Antibody Fv design against a Pseudomonadota peptide synthase

Target, possibly a single domain of the synthase: MKDKIKKIYSEELNYPALSEQDDFYDVGGHSLIMTKIRKRFISELNLNVPIDSLFRYLTVESLYNHIK

Starting Fv: VH: QVQLQQSGAELMKPGASVKISCKATGYINLYYFMAWVKQRPGHGLEWIGEISFLNGNTNYNEKFKGKATFTADTSSNTAYMQLSSLTSEDSAVYYCARKYDYTHAMKYWGQGTTLTVSS VL: DIQMTQTTSSLSASLGDRVTISCRASQDISDRLNWYQQKPDGTVKLLIYYADILVSGVPSRFSGSGSGTDYSLTISNLEQEDIATYFCQQYYSSPDTFGGGTKLEIK

The site spans two stretches of the target's helices and loops. One includes Tyr25, Asp26 and Gly28 to Leu32, and faces the heavy chain. The other includes Ile51, Asp52 and Phe55 to Leu58, and meets heavy CDR-H3 and the light chain.

Antibody residues are marked heavy or light and numbered sequentially along each chain. Every structure and binding effect here is computed rather than measured. Each candidate is made from, and compared with, the best design so far, called the template.

1. Heavy Tyr100, heavy Tyr108 and light Tyr50 each change to Phe, and light Ile53 to Gln. Heavy Tyr100 rests on target Tyr25, and heavy Tyr108 grazes target Asp26. Both light residues lie against target Arg56, with light Ile53 also reaching target Tyr57. The set is predicted to improve binding and becomes the template. Light Phe50 adds contact with target Asp52 and Phe55, heavy Phe100 and light Gln53 keep their partners, and heavy Phe108 has no stable contact. Heavy Tyr102 gains target Ile51, while heavy Thr103 leaves target Phe55. Broader packing may help, but no single substitution can be credited.

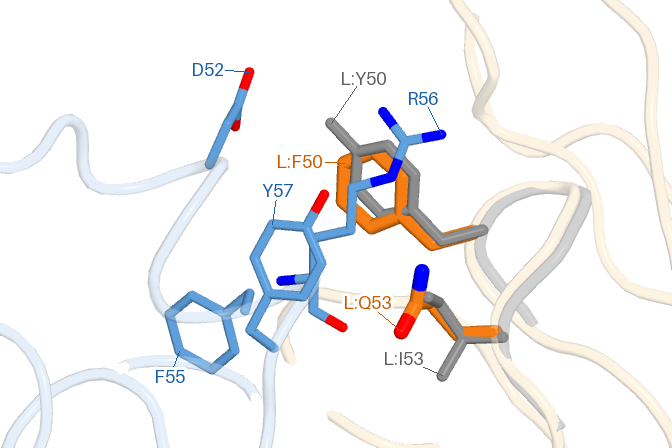
Light Tyr50 to Phe and Ile53 to Gln, with old side chains gray, new ones orange, and target Asp52, Phe55, Arg56 and Tyr57 blue. Here and below, any dashes link polar atoms that lie close in one sampled model; the description keeps to bonds found in a majority of the models.

2. Heavy Tyr32 to Ser removes a ring that leans on target Tyr25 and hydrogen-bonds to the target backbone at Tyr25 and Gly29. Predicted binding is about unchanged. The serine makes no lasting contact, and heavy Tyr31 loses target Leu32. However, heavy Tyr27 gains a hydrogen bond to the backbone of target Gly28, and heavy Asn29 moves its own from there to target Tyr25, which may compensate.

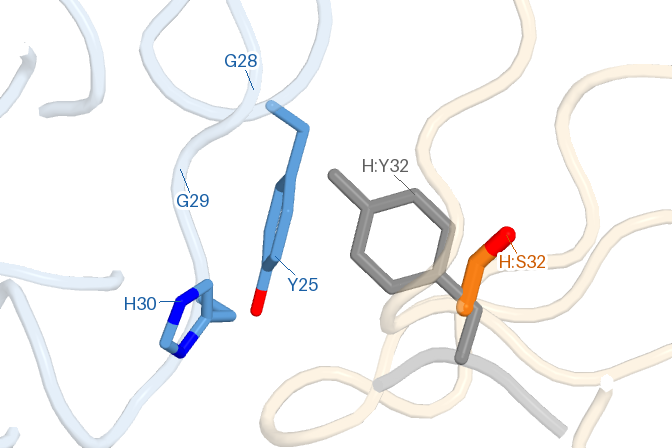
Heavy Tyr32 to Ser, beside target Tyr25, Gly28, Gly29 and His30.

3. This candidate combines heavy Tyr32 to Gln, heavy Tyr102 to Arg, light Phe50 to Glu and light Gln53 to Tyr. Both heavy tyrosines hydrogen-bond with target Tyr25, and heavy Tyr102 also meets target Ile51, Asp52 and Phe55. The light pair flanks target Arg56. Together the substitutions are predicted to impair binding severely. The complex cannot be modelled reliably, though losing three aromatic rings from the interface is a plausible cause.

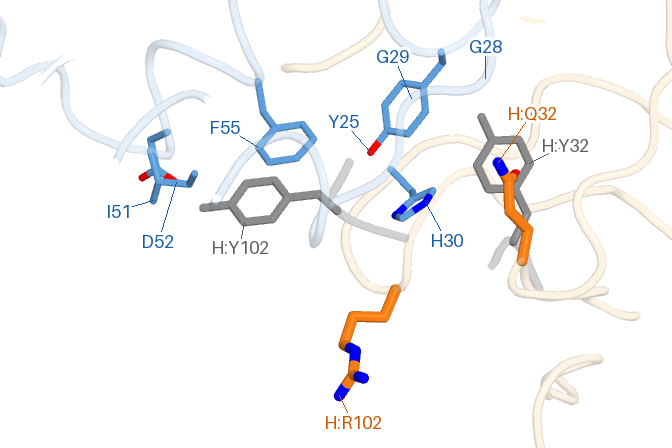
Heavy Tyr32 to Gln and Tyr102 to Arg, laid onto the template's pose near target Tyr25, Gly29, Asp52 and Phe55.

4. Heavy Asp101 to Asn and Tyr102 to Asp accompany light Asp31 to Ser and Tyr49 to Phe. Heavy Asp101 hydrogen-bonds to target Tyr25 and Ser31, and heavy Tyr102 to target Asp52. Light Asp31 forms a salt bridge with target Arg56, whose backbone bonds to light Tyr49. Binding is predicted to be greatly impaired, and no dependable pose emerges. Lost polar bonds and a new acid near target Asp52 could both contribute.

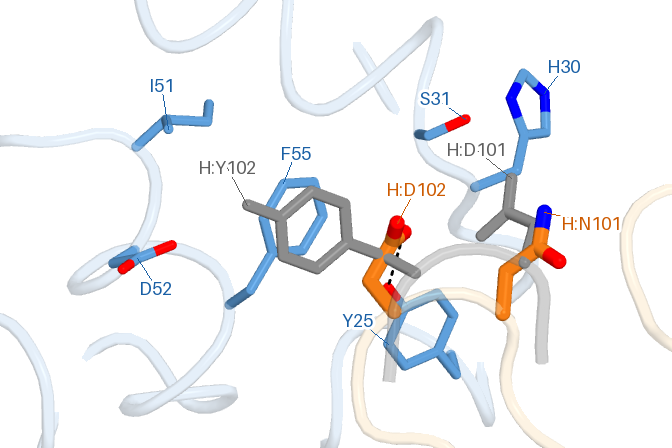
Heavy Tyr102 to Asp and Asp101 to Asn, with target Tyr25, Ser31, Asp52 and Phe55.

5. The substitutions are heavy Phe100 to Tyr, heavy Asp101 to Thr, light Phe50 to Gln and light Gln53 to Phe. The original heavy pair touches target Tyr25, and the light pair target Arg56. This combination is predicted to impair binding sharply, leaving the contacts uncertain. Since the starting Fv accommodates heavy Tyr100, the other three changes are likelier causes.

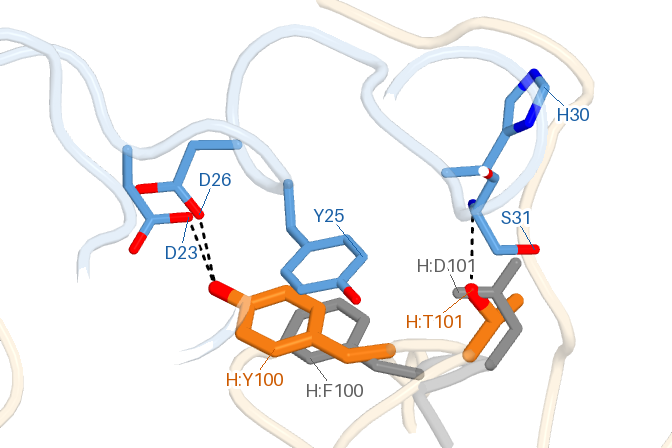
Heavy Asp101 to Thr and Phe100 to Tyr, near target Tyr25, His30 and Ser31.

6. Heavy Tyr102 to Ser replaces a side chain that lies on target Ile51 and Phe55 and hydrogen-bonds to target Asp52. The change is predicted to impair binding. Serine bonds to target Tyr25 and still touches target Phe55, but loses the other two partners. It is probably too short to span the hydrophobic patch and reach the acid.

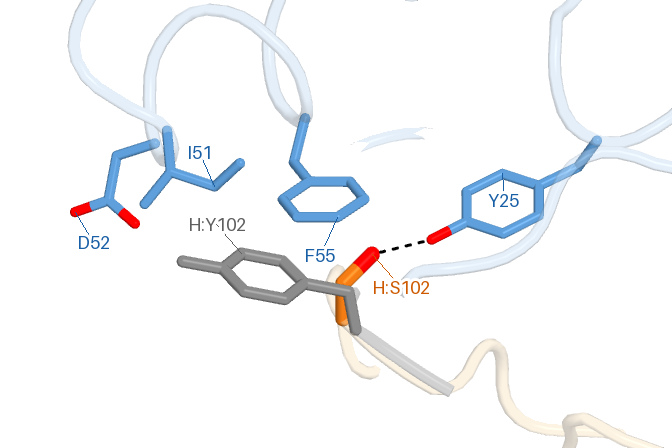
Heavy Tyr102 to Ser, with target Tyr25, Ile51, Asp52 and Phe55.

7. Heavy Tyr27 to His and Tyr32 to Trp join light Asp31 to Phe and Gln53 to Leu. Between them, the heavy tyrosines contact target Tyr25, Gly28 and Gly29, while both light residues meet target Arg56. The prediction is strongly impaired binding, with no trustworthy placement of the Fv. Removing a salt bridge or crowding the target's glycine loop might be responsible.

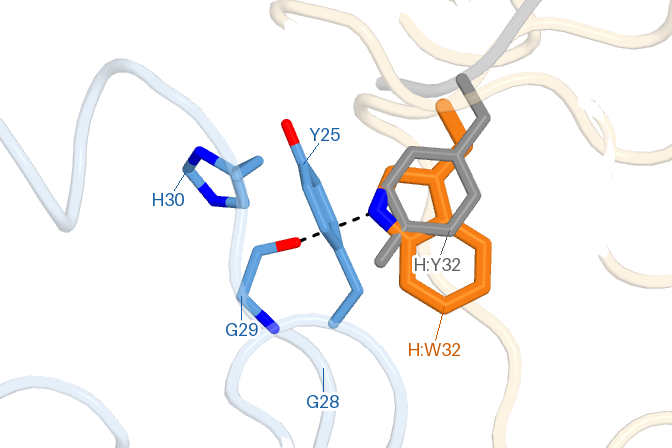
Heavy Tyr32 to Trp, beside target Tyr25, Gly28, Gly29 and His30.

8. Heavy Phe100 to Pro exchanges a ring that rests on target Tyr25. Binding is predicted to stay much the same. Proline keeps that contact, although heavy Tyr32 loses target Tyr25 and heavy Tyr27 loses target Gly28. The position apparently does not require an aromatic side chain.

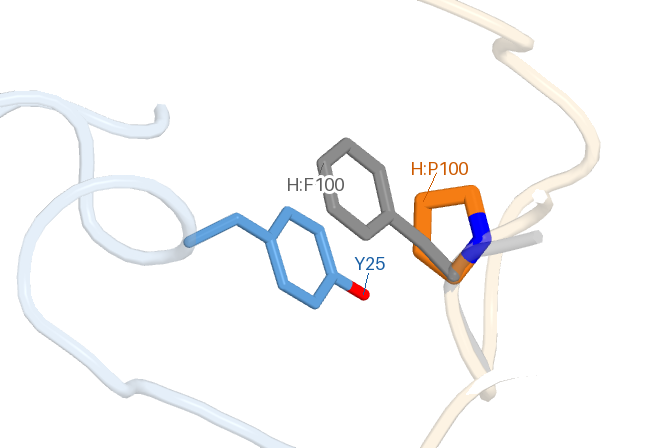
Heavy Phe100 to Pro, next to target Tyr25.

9. Light Tyr49 to His alters a framework residue that sits against target Arg56 and Leu58 and hydrogen-bonds to the arginine's backbone. Histidine is predicted to improve binding, and this candidate becomes the template. The same contacts persist, while target Phe55 trades light Phe50 for heavy Thr103. A smaller polar ring may fit better, but the contacts do not clearly explain the gain.

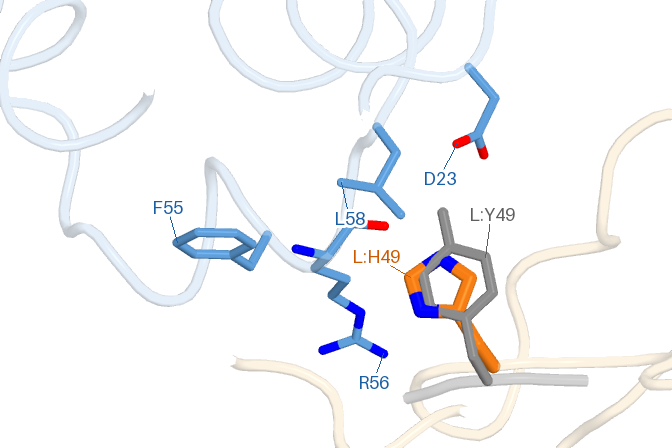
Light Tyr49 to His, with target Asp23, Phe55, Arg56 and Leu58.

10. Light Phe50 to Tyr restores the hydroxyl on a ring lying against target Arg56. Little change in binding is predicted. Tyrosine keeps that contact and adds packing and a hydrogen bond with target Asp52. The bond may only repay the cost of stripping water from both groups.

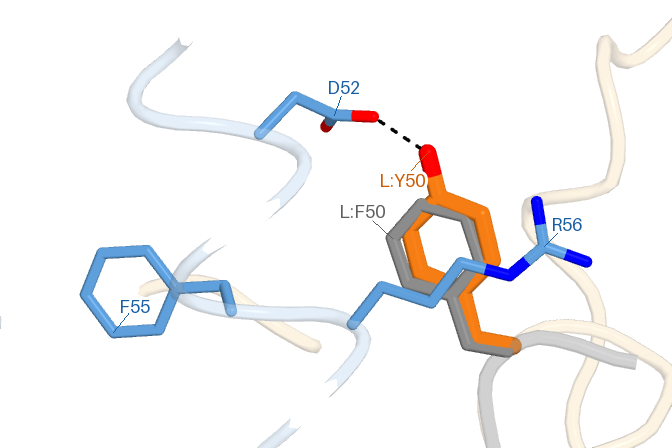
Light Phe50 to Tyr, near target Asp52, Phe55 and Arg56.

11. Heavy Tyr31 to Arg, Tyr32 to Trp and Asp101 to Asn come with light Ser56 to Asp. The three heavy residues cover target Tyr25 and Gly29 to Leu32, while the serine skims target Asp23 and Asp26. The candidate is predicted to impair binding greatly, and its pose is unresolved. Disturbed bonds at target Ser31 and repulsion between acids are possible reasons.

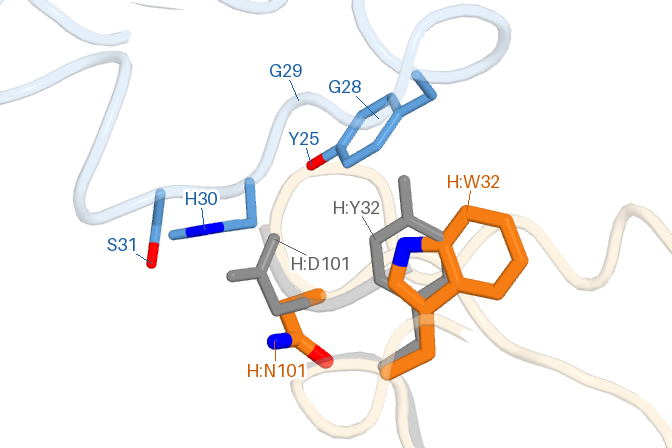
Heavy Asp101 to Asn and Tyr32 to Trp, laid onto the template's pose near target Tyr25, Gly29, His30 and Ser31.

12. Heavy Tyr31 to Ser, Tyr102 to Trp and Thr103 to Glu are combined with light Ser56 to Ala. Heavy Tyr31 touches target His30 and Leu32, the CDR-H3 pair shares target Phe55, and the light serine is peripheral. A large impairment of binding is predicted. Heavy Ser31 retains only target His30, and heavy Glu103 shifts to target Tyr25. Heavy Trp102 keeps the tyrosine's side-chain contacts but loses its backbone bond to target Tyr25. Light His49 also loses its hydrogen bond, and these losses may add up.

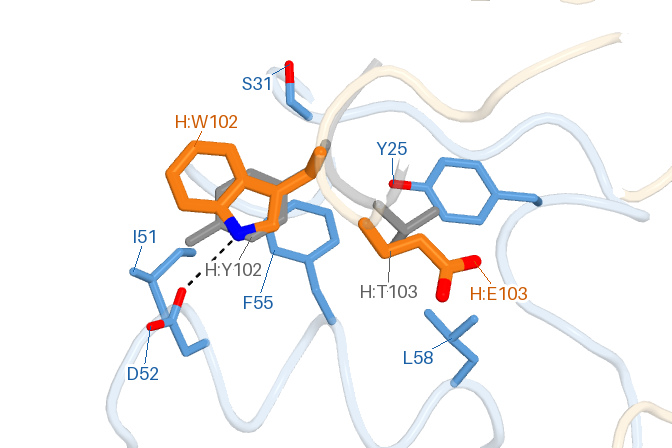
Heavy Tyr102 to Trp and Thr103 to Glu, with target Tyr25, Ile51, Asp52 and Phe55.

13. Light Phe50 to Leu swaps the ring against target Arg56 for a branched side chain. This alone is predicted to impair binding severely. Leucine still touches the arginine, but light His49 no longer bonds to its backbone. Since Phe and Tyr perform alike, a flat aromatic face, well suited to arginine's charged group, probably matters more than hydrophobicity.

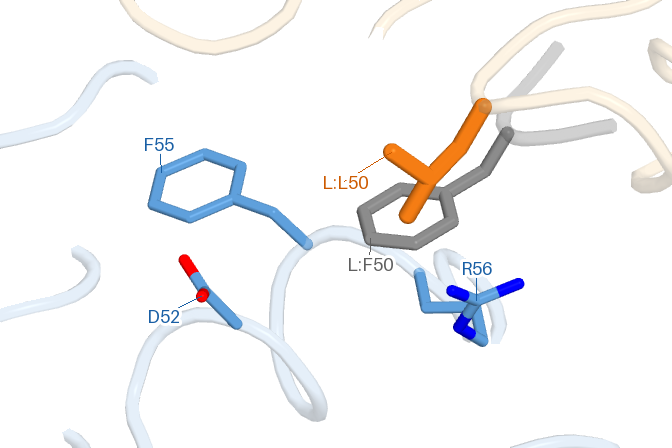
Light Phe50 to Leu, near target Asp52, Phe55 and Arg56.

14. Light Asp52 to Pro replaces a salt-bridge partner of target Arg56. The substitution is predicted to impair binding. Proline scarcely reaches the arginine, and light His49 loses its hydrogen bond. A new backbone bond from light Ala51 to target Arg56 and wider packing by light Phe50 apparently cannot make up for these losses.

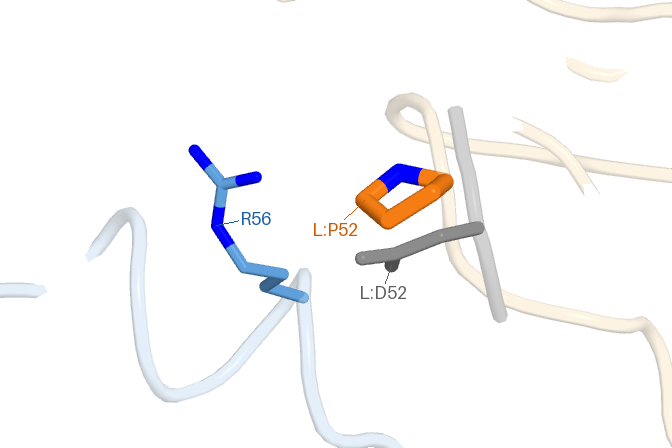
Light Asp52 to Pro, beside target Arg56.

15. Heavy Tyr31 to Arg, Tyr32 to Thr and Tyr102 to Phe accompany light Phe50 to Leu. The old residues' target partners include His30, Tyr25, Asp52 and Arg56, respectively. Binding is predicted to be heavily impaired, with no reliable pose. Light Leu50 could suffice to explain this, given candidate 13, so the heavy substitutions cannot be judged separately.

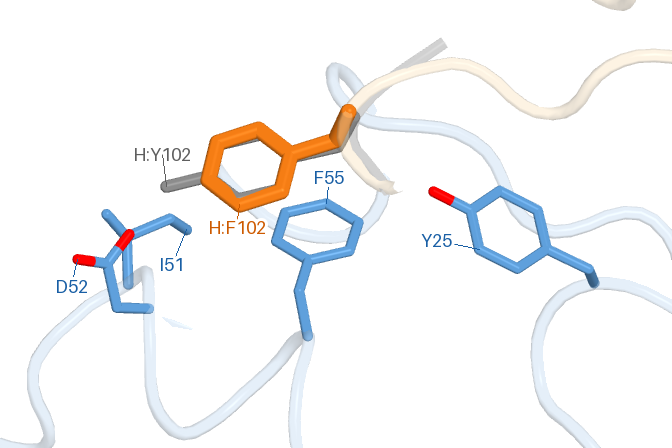
Heavy Tyr102 to Phe, with target Tyr25, Ile51, Asp52 and Phe55.

The best design overall is candidate 9: VH: QVQLQQSGAELMKPGASVKISCKATGYINLYYFMAWVKQRPGHGLEWIGEISFLNGNTNYNEKFKGKATFTADTSSNTAYMQLSSLTSEDSAVYYCARKFDYTHAMKFWGQGTTLTVSS VL: DIQMTQTTSSLSASLGDRVTISCRASQDISDRLNWYQQKPDGTVKLLIHFADQLVSGVPSRFSGSGSGTDYSLTISNLEQEDIATYFCQQYYSSPDTFGGGTKLEIK

It carries heavy Tyr100 to Phe and Tyr108 to Phe, with light Tyr49 to His, Tyr50 to Phe and Ile53 to Gln. These are predicted to improve binding greatly over the starting Fv, with moderate confidence in the modelled interface.

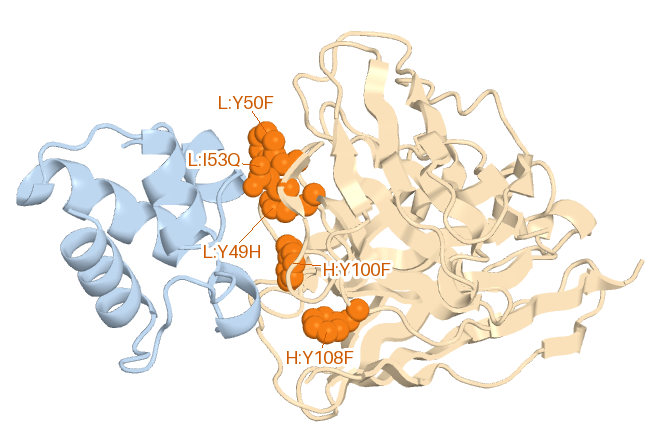
The whole final complex, with the target pale blue, the Fv pale orange and side chains that differ from the start as orange spheres.

The predictions favor enclosing target Arg56 with rings and acids: Phe or Tyr at light 50, His over Tyr at light 49, and Asp at light 52. They also favor heavy Tyr102 across target Ile51, Asp52 and Phe55. Heavy Asp101 looks worth keeping for its bonds to target Tyr25 and Ser31, although it is only replaced alongside other substitutions. Salt bridges from light Asp31, light Arg32 and heavy Lys107 reach target Arg56, Asp52 and Asp26, respectively, but none is tested alone.

Heavy 32 tolerates Ser and heavy 100 tolerates Pro, without predicted gain. The predictions argue against Leu at light 50, Pro at light 52, Ser at heavy 102, and changing the size or charge of several central contact residues at once.